# Nanobody variants against an antibiotic biosynthesis monooxygenase

The nanobody covers a surface of antibiotic biosynthesis monooxygenase formed by helical segments and neighboring loops, where nonpolar side chains lie among acidic ones. All structures and outcomes here come from computation and have not been checked by experiment.

Target sequence: MIKVLIERVIAEGLEVPYEAAARNILQRAIQSPGYLFGESFIDMQRPNYRFVIVTWQNYHSWERWEQSPERRECLDAFAPLLLEEEKITLLEPL

Starting nanobody sequence: QVQLQESGGGLVQAGGSLRLSCAASGSSIIGYSPGWYRQAPGKQREFVAISMPDGLLYAGSVKGRFTISRDNAKNTVYLQMNSLEPEDTAVYYCNVSKGWRIYWGQGTQVTVSA

Modelled complex:
């Protein structure tokens, strides 16, 4: 299994629409083959910095979701809310 | 690649109006979601107005005074700013976004004097 760390920077004033869009993409990801688990976090010192840690069965399951038309559709609702492109870090257990 | 350049900023008296333009080059912005943002010195960049696929979104402090629009034939995004207040003083940035891509302009200064 792998973990995917996703970092996002939100424009001030867009927190509520961001949280709605983030719930929607998570709900769509839950239906994707190989999805296992996800959690959302806020940087305690920088509340505009948002983090998601998602667990997938393997890299191929993540890659299929990441490249899907379905994820792309969700990102169109997201991108206007971000100050920069999301940062994605792929992690494997030690 | 999309390149954006803002114009139309300047000095204006309180109660006045300005129209900002954001000219895009390199590619058409049809299918992109345009937005206007502003940043005062020492503060974080805040949203002003965004044209999302499902509608327009305005910051509460500018609602009713500012209007985002676009002209696809000119590949240009606009921000009409009416009833300007000194608190509107900032560098204004436009962007356009689609999928993964977010393209930013360099900013234009707006200064509102009492």
């Amino acid at each position: 299994m792998i973990k995917v760390l996703i970092e996002r920077v939100i424009a001030e004033g867009l927190e509520v629409p961001y949280e709605a869009a983030a719930r929607n993409i998570l709900q769509r990801a839950i239906q994707s083959p190989g999805y296992l688990f996800g959690e959302s976090f806020i940087d305690m010192q920088r509340p505009n910095y948002r983090f998601v840690i998602v667990t997938w069965q393997n890299y191929h399951s993540w890659e299929r979701w990441e490249q899907s038309p379905e994820r792309r559709e969700c990102l169109d609702a997201f991108a206007p809310l971000l100050l920069e492109e999301e940062k994605i870090t792929l992690l494997e257990p030690l | 690649q999309v390149q954006l350049q803002e114009s139309g900023g300047g000095l204006v008296q309180a109660g006045g109006s300005l129209r900002l333009s954001c000219a895009a080059s390199g590619s058409s912005i049809i299918g992109y979601s345009p937005g206007w943002y502003r940043q005062a010195p020492g503060k974080q960049r805040e949203f002003v107005a965004i044209s999302m696929p499902d509608g327009l979104l305005y910051a509460g402090s500018v609602k009713g005074r500012f209007t985002i629009s676009r002209d696809n034939a000119k590949n240009t995004v606009y921000l009409q700013m009416n009833s300007l207040e000194p608190e509107d003083t900032a560098v204004y940035y436009c962007n356009v976004s689609k999928g993964w891509r977010i393209y930013w302009g360099q900013g234009t200064q707006v200064t509102v004097s009492a």

Residues are numbered sequentially along each chain, without an antibody numbering scheme. The starting design has no reliably modelled binding position, and each variant is built from and compared with the best design so far.

## 1. Position 33

The first variant changes serine 33 to valine in the binder's CDR1, where the serine has no contacts that can be assigned. The change is predicted to be beneficial and is carried forward. Val33 rests against target Pro80, probably because its branched hydrocarbon suits the nonpolar proline ring better than a hydroxyl does.

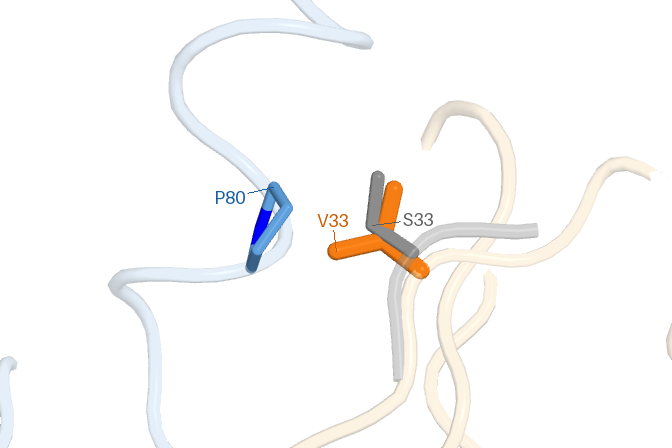
Serine 33 to valine near target Pro80, with the old side chain in gray, the new one in orange and target residues in blue. Dashes in these pictures mark polar contacts in a single prediction; a bond that most other predictions lack is treated as absent in the text.

## 2. Position 102

In CDR3, isoleucine 102 to leucine alters a side chain that lies against target Leu82 and Glu84. The effect is predicted to be neutral, and isoleucine stays. Leu102 keeps only the Glu84 contact, but its similar size and nonpolar character probably make it an adequate substitute.

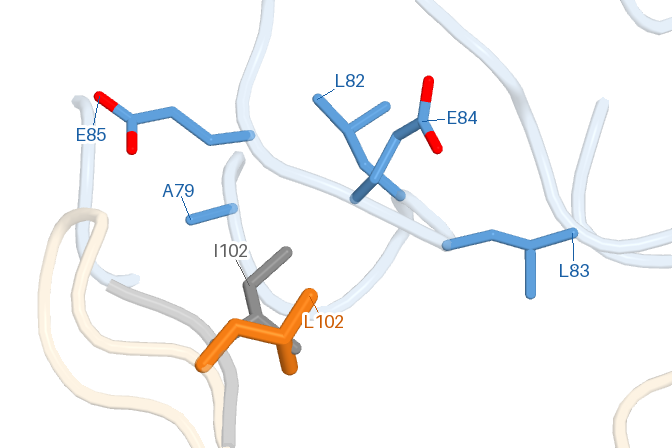
Isoleucine 102 to leucine, with target Ala79, Leu82, Leu83, Glu84 and Glu85.

## 3. Positions 30 and 100

This variant combines isoleucine 30 to serine in CDR1 with tryptophan 100 to proline in CDR3. Ile30 has no persistent target contact, while Trp100 touches target Leu75 and Glu85. Predicted affinity rises sharply, and both changes are kept.

Ser30 also makes no lasting contact, and Pro100 retains Leu75. Target Glu85 now forms a salt bridge with binder Arg101, and binder Ile102 both packs against it and hydrogen-bonds to it through the backbone. Binder Tyr37 loses target Leu83, and binder Arg45 loses a backbone hydrogen bond with target Glu12. Proline may stiffen the loop and free Glu85 for new partners, although neither change is tested alone.

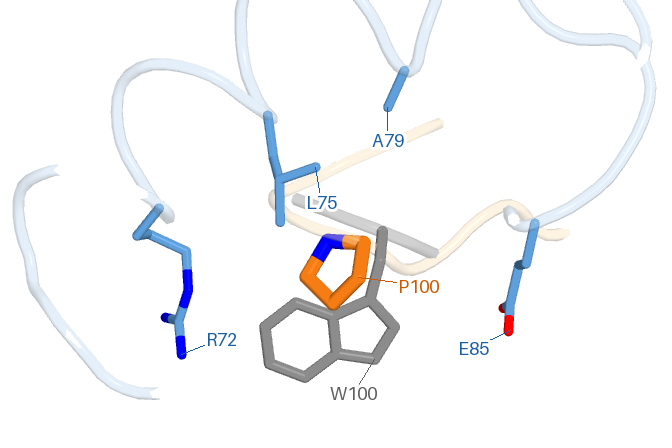
Tryptophan 100 to proline, with target Arg72, Leu75, Ala79 and Glu85.

## 4. Position 101

Arginine 101 to tyrosine replaces the CDR3 residue that pairs with target Glu85. The variant is predicted to bind about as well, so arginine remains. Tyr101 only grazes Glu85, which suggests that the salt bridge itself is dispensable.

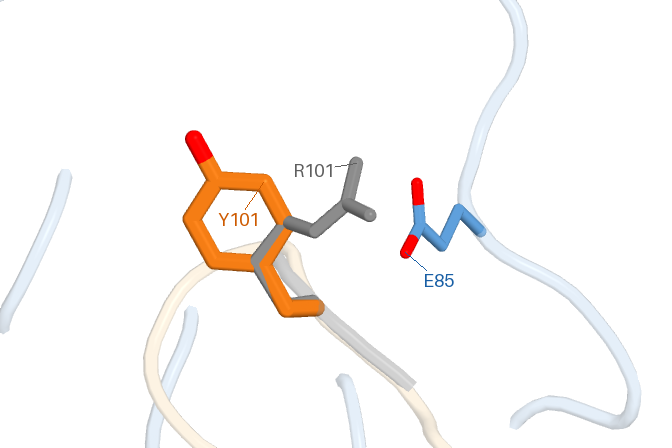
Arginine 101 to tyrosine beside target Glu85.

## 5. Position 99

The backbone of binder Gly99, in CDR3, hydrogen-bonds to target Asp76. Changing glycine 99 to aspartate is predicted to destabilize the complex, and glycine is retained.

Asp99 reaches target Leu75 but puts a negative charge close to Asp76. The bond from binder Arg45 to target Glu12 returns, while Pro100 leaves Leu75 and the Arg101 salt bridge and Ile102 hydrogen bond to Glu85 both break. Charge repulsion and the added side chain probably displace the loop.

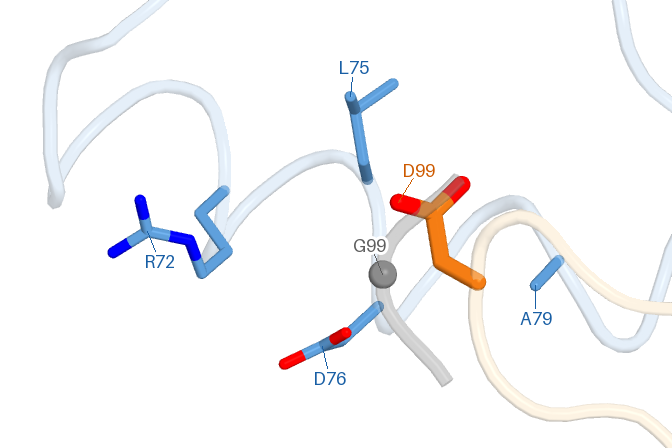
Glycine 99 to aspartate, with target Arg72, Leu75, Asp76 and Ala79.

## 6. Position 101

Arginine 101 to serine puts a small polar residue in place of the binder's salt-bridge partner for target Glu85. Predicted affinity falls, and the change is dropped. Ser101 hardly reaches Glu85, and neighboring Ile102 loses its packing and hydrogen bond there. Since tyrosine is tolerated, a large side chain may matter more than a charge for supporting this part of the loop.

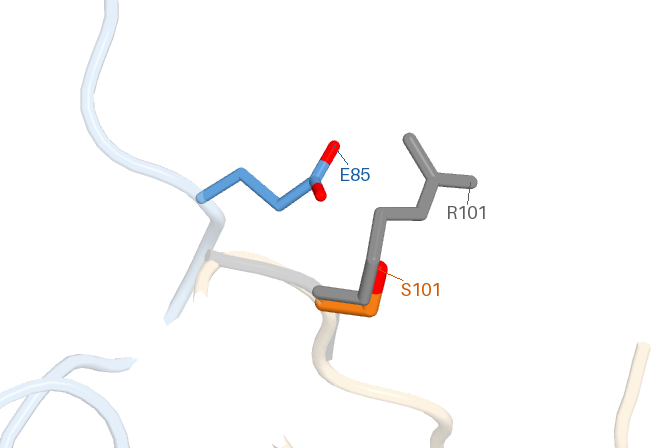
Arginine 101 to serine beside target Glu85.

## 7. Position 102

Binder Ile102 contacts target Leu82, Glu84 and Glu85, with a backbone hydrogen bond to Glu85. With isoleucine 102 to lysine, the design is predicted to bind far worse, so isoleucine stays.

Lys102 hydrogen-bonds to the backbone of target Ala79 and Leu82 and lies along Leu82 through Glu85, but the hydrogen bond to Glu85 is gone. Binder Tyr37 and Ser97 gain contacts with target Leu83 and Pro80, respectively. These additions apparently do not repay the likely cost of partly burying a charge where a compact nonpolar group fits.

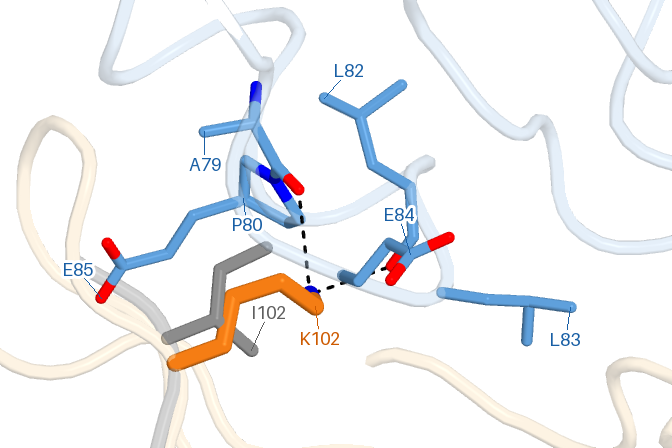
Isoleucine 102 to lysine, with target Ala79, Pro80 and Leu82 through Glu85.

## 8. Positions 52 and 99

Methionine 52 to glutamate in CDR2 is paired with glycine 99 to tryptophan. Met52 rests on target Pro80, and Gly99 bonds to target Asp76. Together the changes are predicted to be deleterious, and neither is kept.

Glu52 finds no steady partner, while Trp99 spreads over target Leu75, Phe78, Ala79 and Glu86 without the Asp76 bond. Binder Arg45 regains target Glu12, but Pro100 loses Leu75 and Ile102 loses Glu85. Lost nonpolar packing at 52, crowding at 99, or both could be responsible.

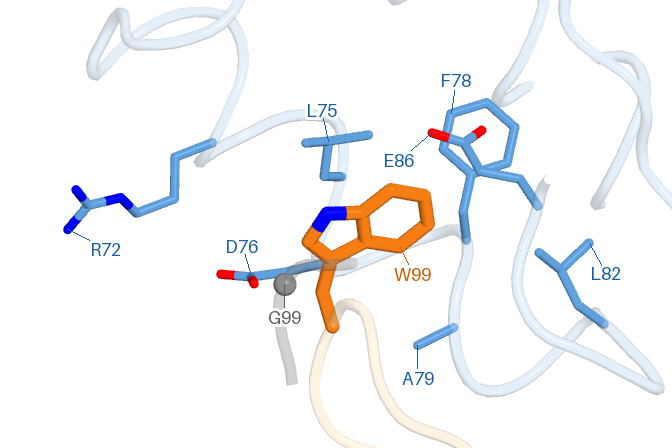
Glycine 99 to tryptophan, with target Leu75, Asp76, Phe78, Ala79 and Glu86 among the residues drawn.

## 9. Position 95

At the base of CDR3, asparagine 95 to phenylalanine enlarges a residue that only brushes target Leu82. The variant is predicted to bind worse and is set aside.

Phe95 meets target Pro80, and binder Tyr37, Met52 and Ser97 gain contacts with target Leu83, Ala77 and Pro80, respectively. However, binder Arg45 loses Leu83, and binder Phe47 loses both target Gly13 and its backbone bond with Glu12. The ring may tilt the framework away from that target loop.

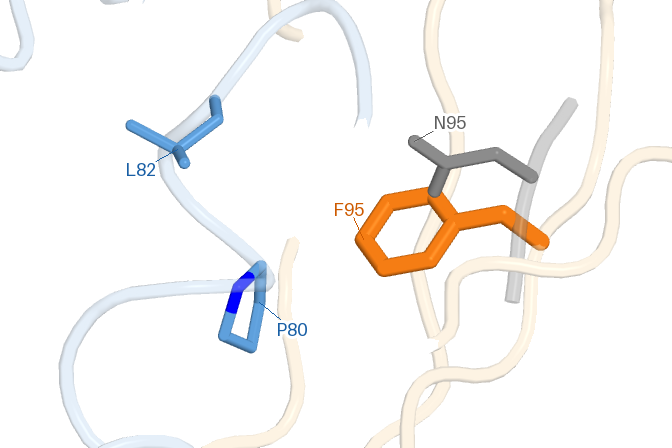
Asparagine 95 to phenylalanine, with target Pro80 and Leu82.

## 10. Position 57

Leucine 57 to tryptophan enlarges a CDR2 residue that is only in marginal contact with target Leu14. This change is predicted to stabilize the complex and joins the best design so far.

Trp57 covers target Leu14, Pro17 and Leu81. Binder Arg45 recovers its backbone bond with target Glu12, although Phe47 loses Gly13. The broad indole ring probably spans a hydrophobic patch that leucine is too small to cover.

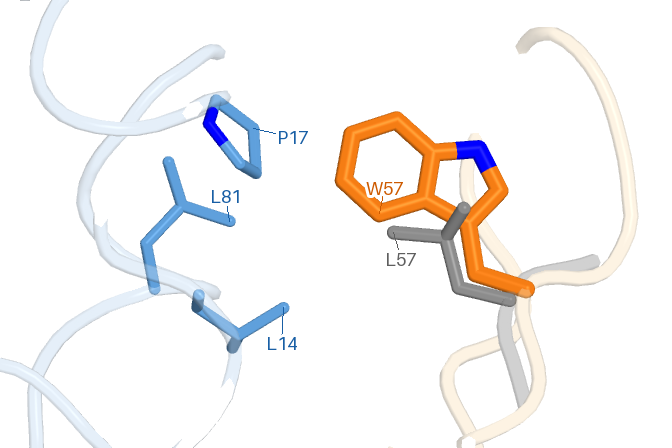
Leucine 57 to tryptophan, with target Leu14, Pro17 and Leu81.

## 11. Position 98

Lysine 98 to tyrosine alters a CDR3 residue in light contact with target Asp76. Predicted affinity falls, so lysine remains. Tyr98 has no sustained target contact, and binder Ser97 comes away from target Ala79. Lysine may offer a loose attraction to Asp76 that helps position the loop.

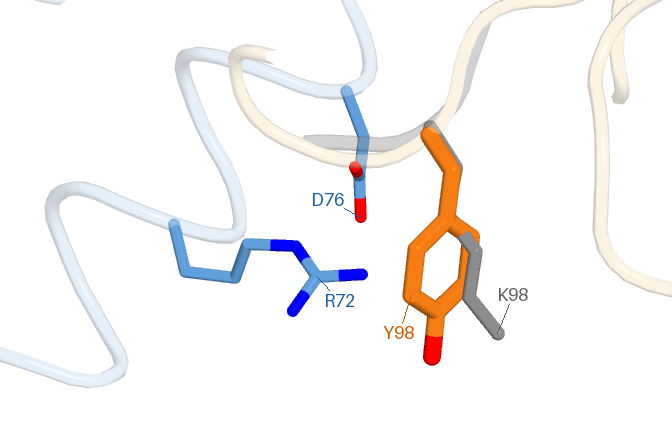
Lysine 98 to tyrosine, with target Arg72 and Asp76.

## 12. Positions 57 and 99

This variant carries tryptophan 57 to tyrosine and glycine 99 to leucine. Trp57 covers target Leu14, Pro17 and Leu81, and Gly99 bonds to target Asp76. The pair is predicted to be strongly deleterious and is discarded.

No dependable binding position emerges, so new contacts cannot be assigned. The changes cannot be separated, although every variant with a side chain at 99 fares worse, consistent with a need for glycine.

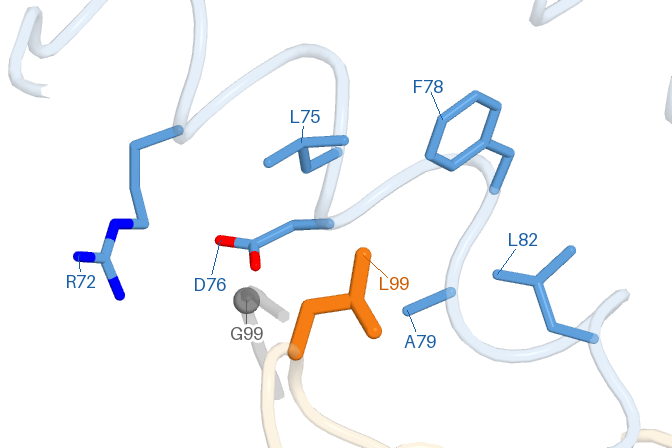
Glycine 99 to leucine, with target Leu75, Asp76, Phe78 and Ala79 among the residues drawn.

## 13. Positions 97 and 100

Within CDR3, serine 97 to arginine accompanies proline 100 to threonine. Ser97 sits against target Ala79, and Pro100 against target Leu75. The variant is predicted to bind much worse, and both original residues stay.

Its placement on the target is uncertain. Arginine may be too long for the space by Ala79, or threonine may loosen the loop, but the result does not distinguish these possibilities.

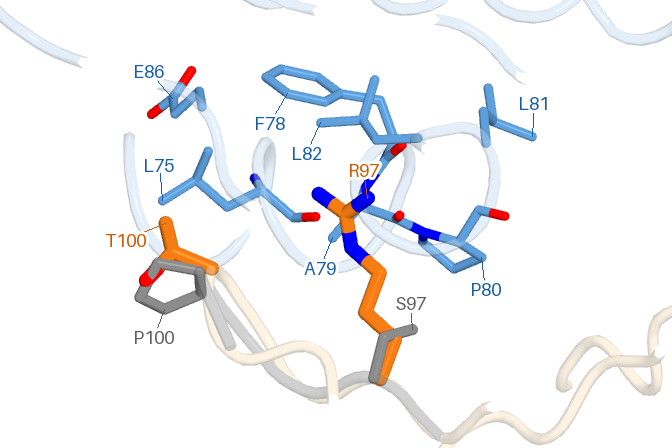
Serine 97 to arginine and proline 100 to threonine, laid onto the earlier design's pose, with nearby target residues including Leu75, Ala79 and Pro80.

## 14. Position 102

Binder Ile102 now lies against target Ala79, Leu82, Glu84 and Glu85 and keeps its backbone bond to Glu85. Changing isoleucine 102 to phenylalanine is predicted to destabilize the complex greatly, and the change is not adopted. The model offers no reliable arrangement from which to read contacts. Because phenylalanine is also nonpolar, its size or shape is the likely problem.

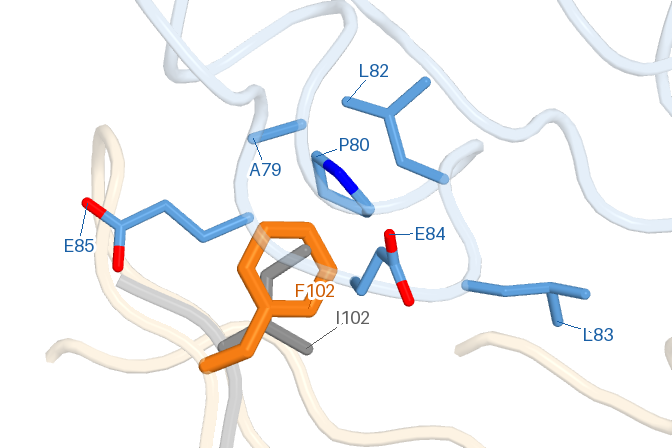
Isoleucine 102 to phenylalanine, with target Ala79, Pro80 and Leu82 through Glu85.

## 15. Position 102

Isoleucine 102 to tyrosine places a hydroxyl-bearing ring where the binder's isoleucine touches target Ala79, Leu82, Glu84 and Glu85. Predicted affinity falls steeply, and isoleucine is retained.

Tyr102 keeps that packing, adds Leu83 and hydrogen-bonds to the Ala79 backbone, but lacks the bond to Glu85. Binder Tyr37 gains Leu83 and Pro100 gains Glu85, whereas Arg45 and Glu46 lose target Glu12 and Ser97 loses Ala79. The ring probably fits only by shifting the rest of the interface.

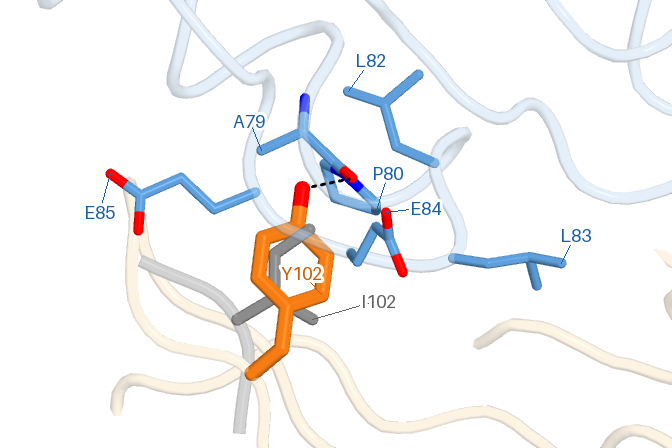
Isoleucine 102 to tyrosine, with target Ala79, Pro80 and Leu82 through Glu85.

## 16. Position 98

Lysine 98 to glutamate reverses the charge of the binder residue that grazes target Asp76. The change is predicted to be deleterious and is not kept.

Glu98 makes no lasting contact. Binder Ser97 loses target Ala79, Trp57 loses Leu14, and Ile102 loses its bond to Glu85. Since neutral tyrosine also fares worse, loss of the positive charge is a plausible shared cause.

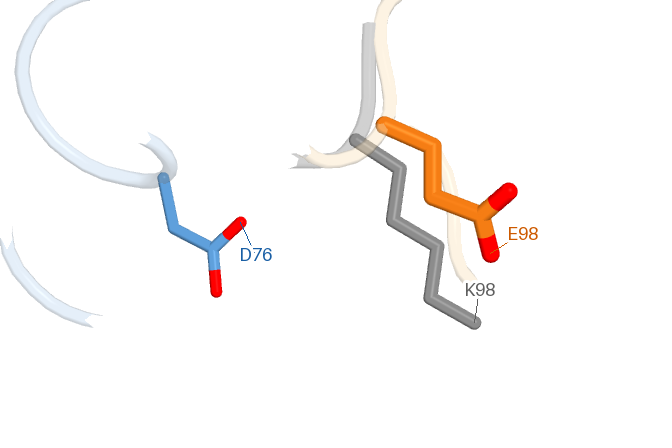
Lysine 98 to glutamate near target Asp76.

## The resulting design

The best design overall is variant 10, which carries isoleucine 30 to serine, serine 33 to valine, leucine 57 to tryptophan and tryptophan 100 to proline. It is predicted to bind far better than the start, with a confidently modelled interface.

Final nanobody sequence: QVQLQESGGGLVQAGGSLRLSCAASGSSISGYVPGWYRQAPGKQREFVAISMPDGLWYAGSVKGRFTISRDNAKNTVYLQMNSLEPEDTAVYYCNVSKGPRIYWGQGTQVTVSA

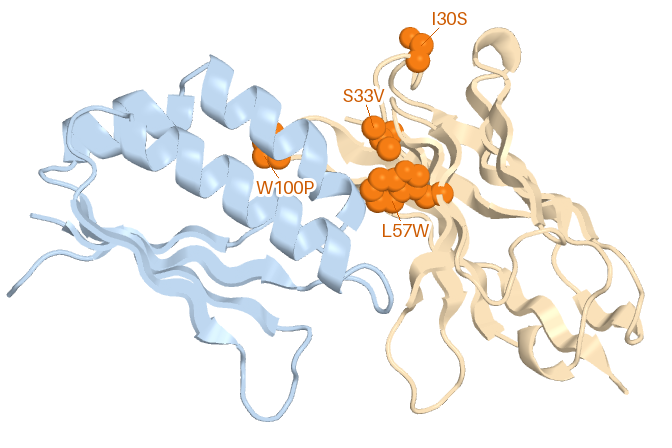
The whole final complex, with the target in pale blue, the binder in pale orange and side chains that differ from the start as orange spheres.

## What the predictions favor

The predictions favor nonpolar cover for the target's hydrophobic residues. Binder Val33 and Met52 meet Pro80, while a broad tryptophan at 57 spans Leu14, Pro17 and Leu81, with Phe47 and Ile50 also on Leu14.

In CDR3, the favored arrangement has small Ser97 against Ala79, positively charged Lys98 near Asp76, Gly99 bonding to Asp76 and Pro100 on Leu75. The evidence for 52, 97 and 100 comes only from paired changes. Position 101 accepts arginine or tyrosine, and 102 suits a medium-sized aliphatic side chain, with isoleucine also bonding to Glu85 through its backbone.

The binder's framework supplies further hydrogen bonds: Arg45 and Phe47 to the backbone of Glu12, Tyr37 to that of Pro80, Trp104 to that of Leu83, and Gln44 to Asn48.

The predictions argue against acidic residues near target Asp76, tyrosine at binder position 98, a side chain at 99, serine at 101, phenylalanine at 95, and lysine or aromatic rings at 102. Added contacts appear to help only when the existing CDR3 and framework interactions largely survive.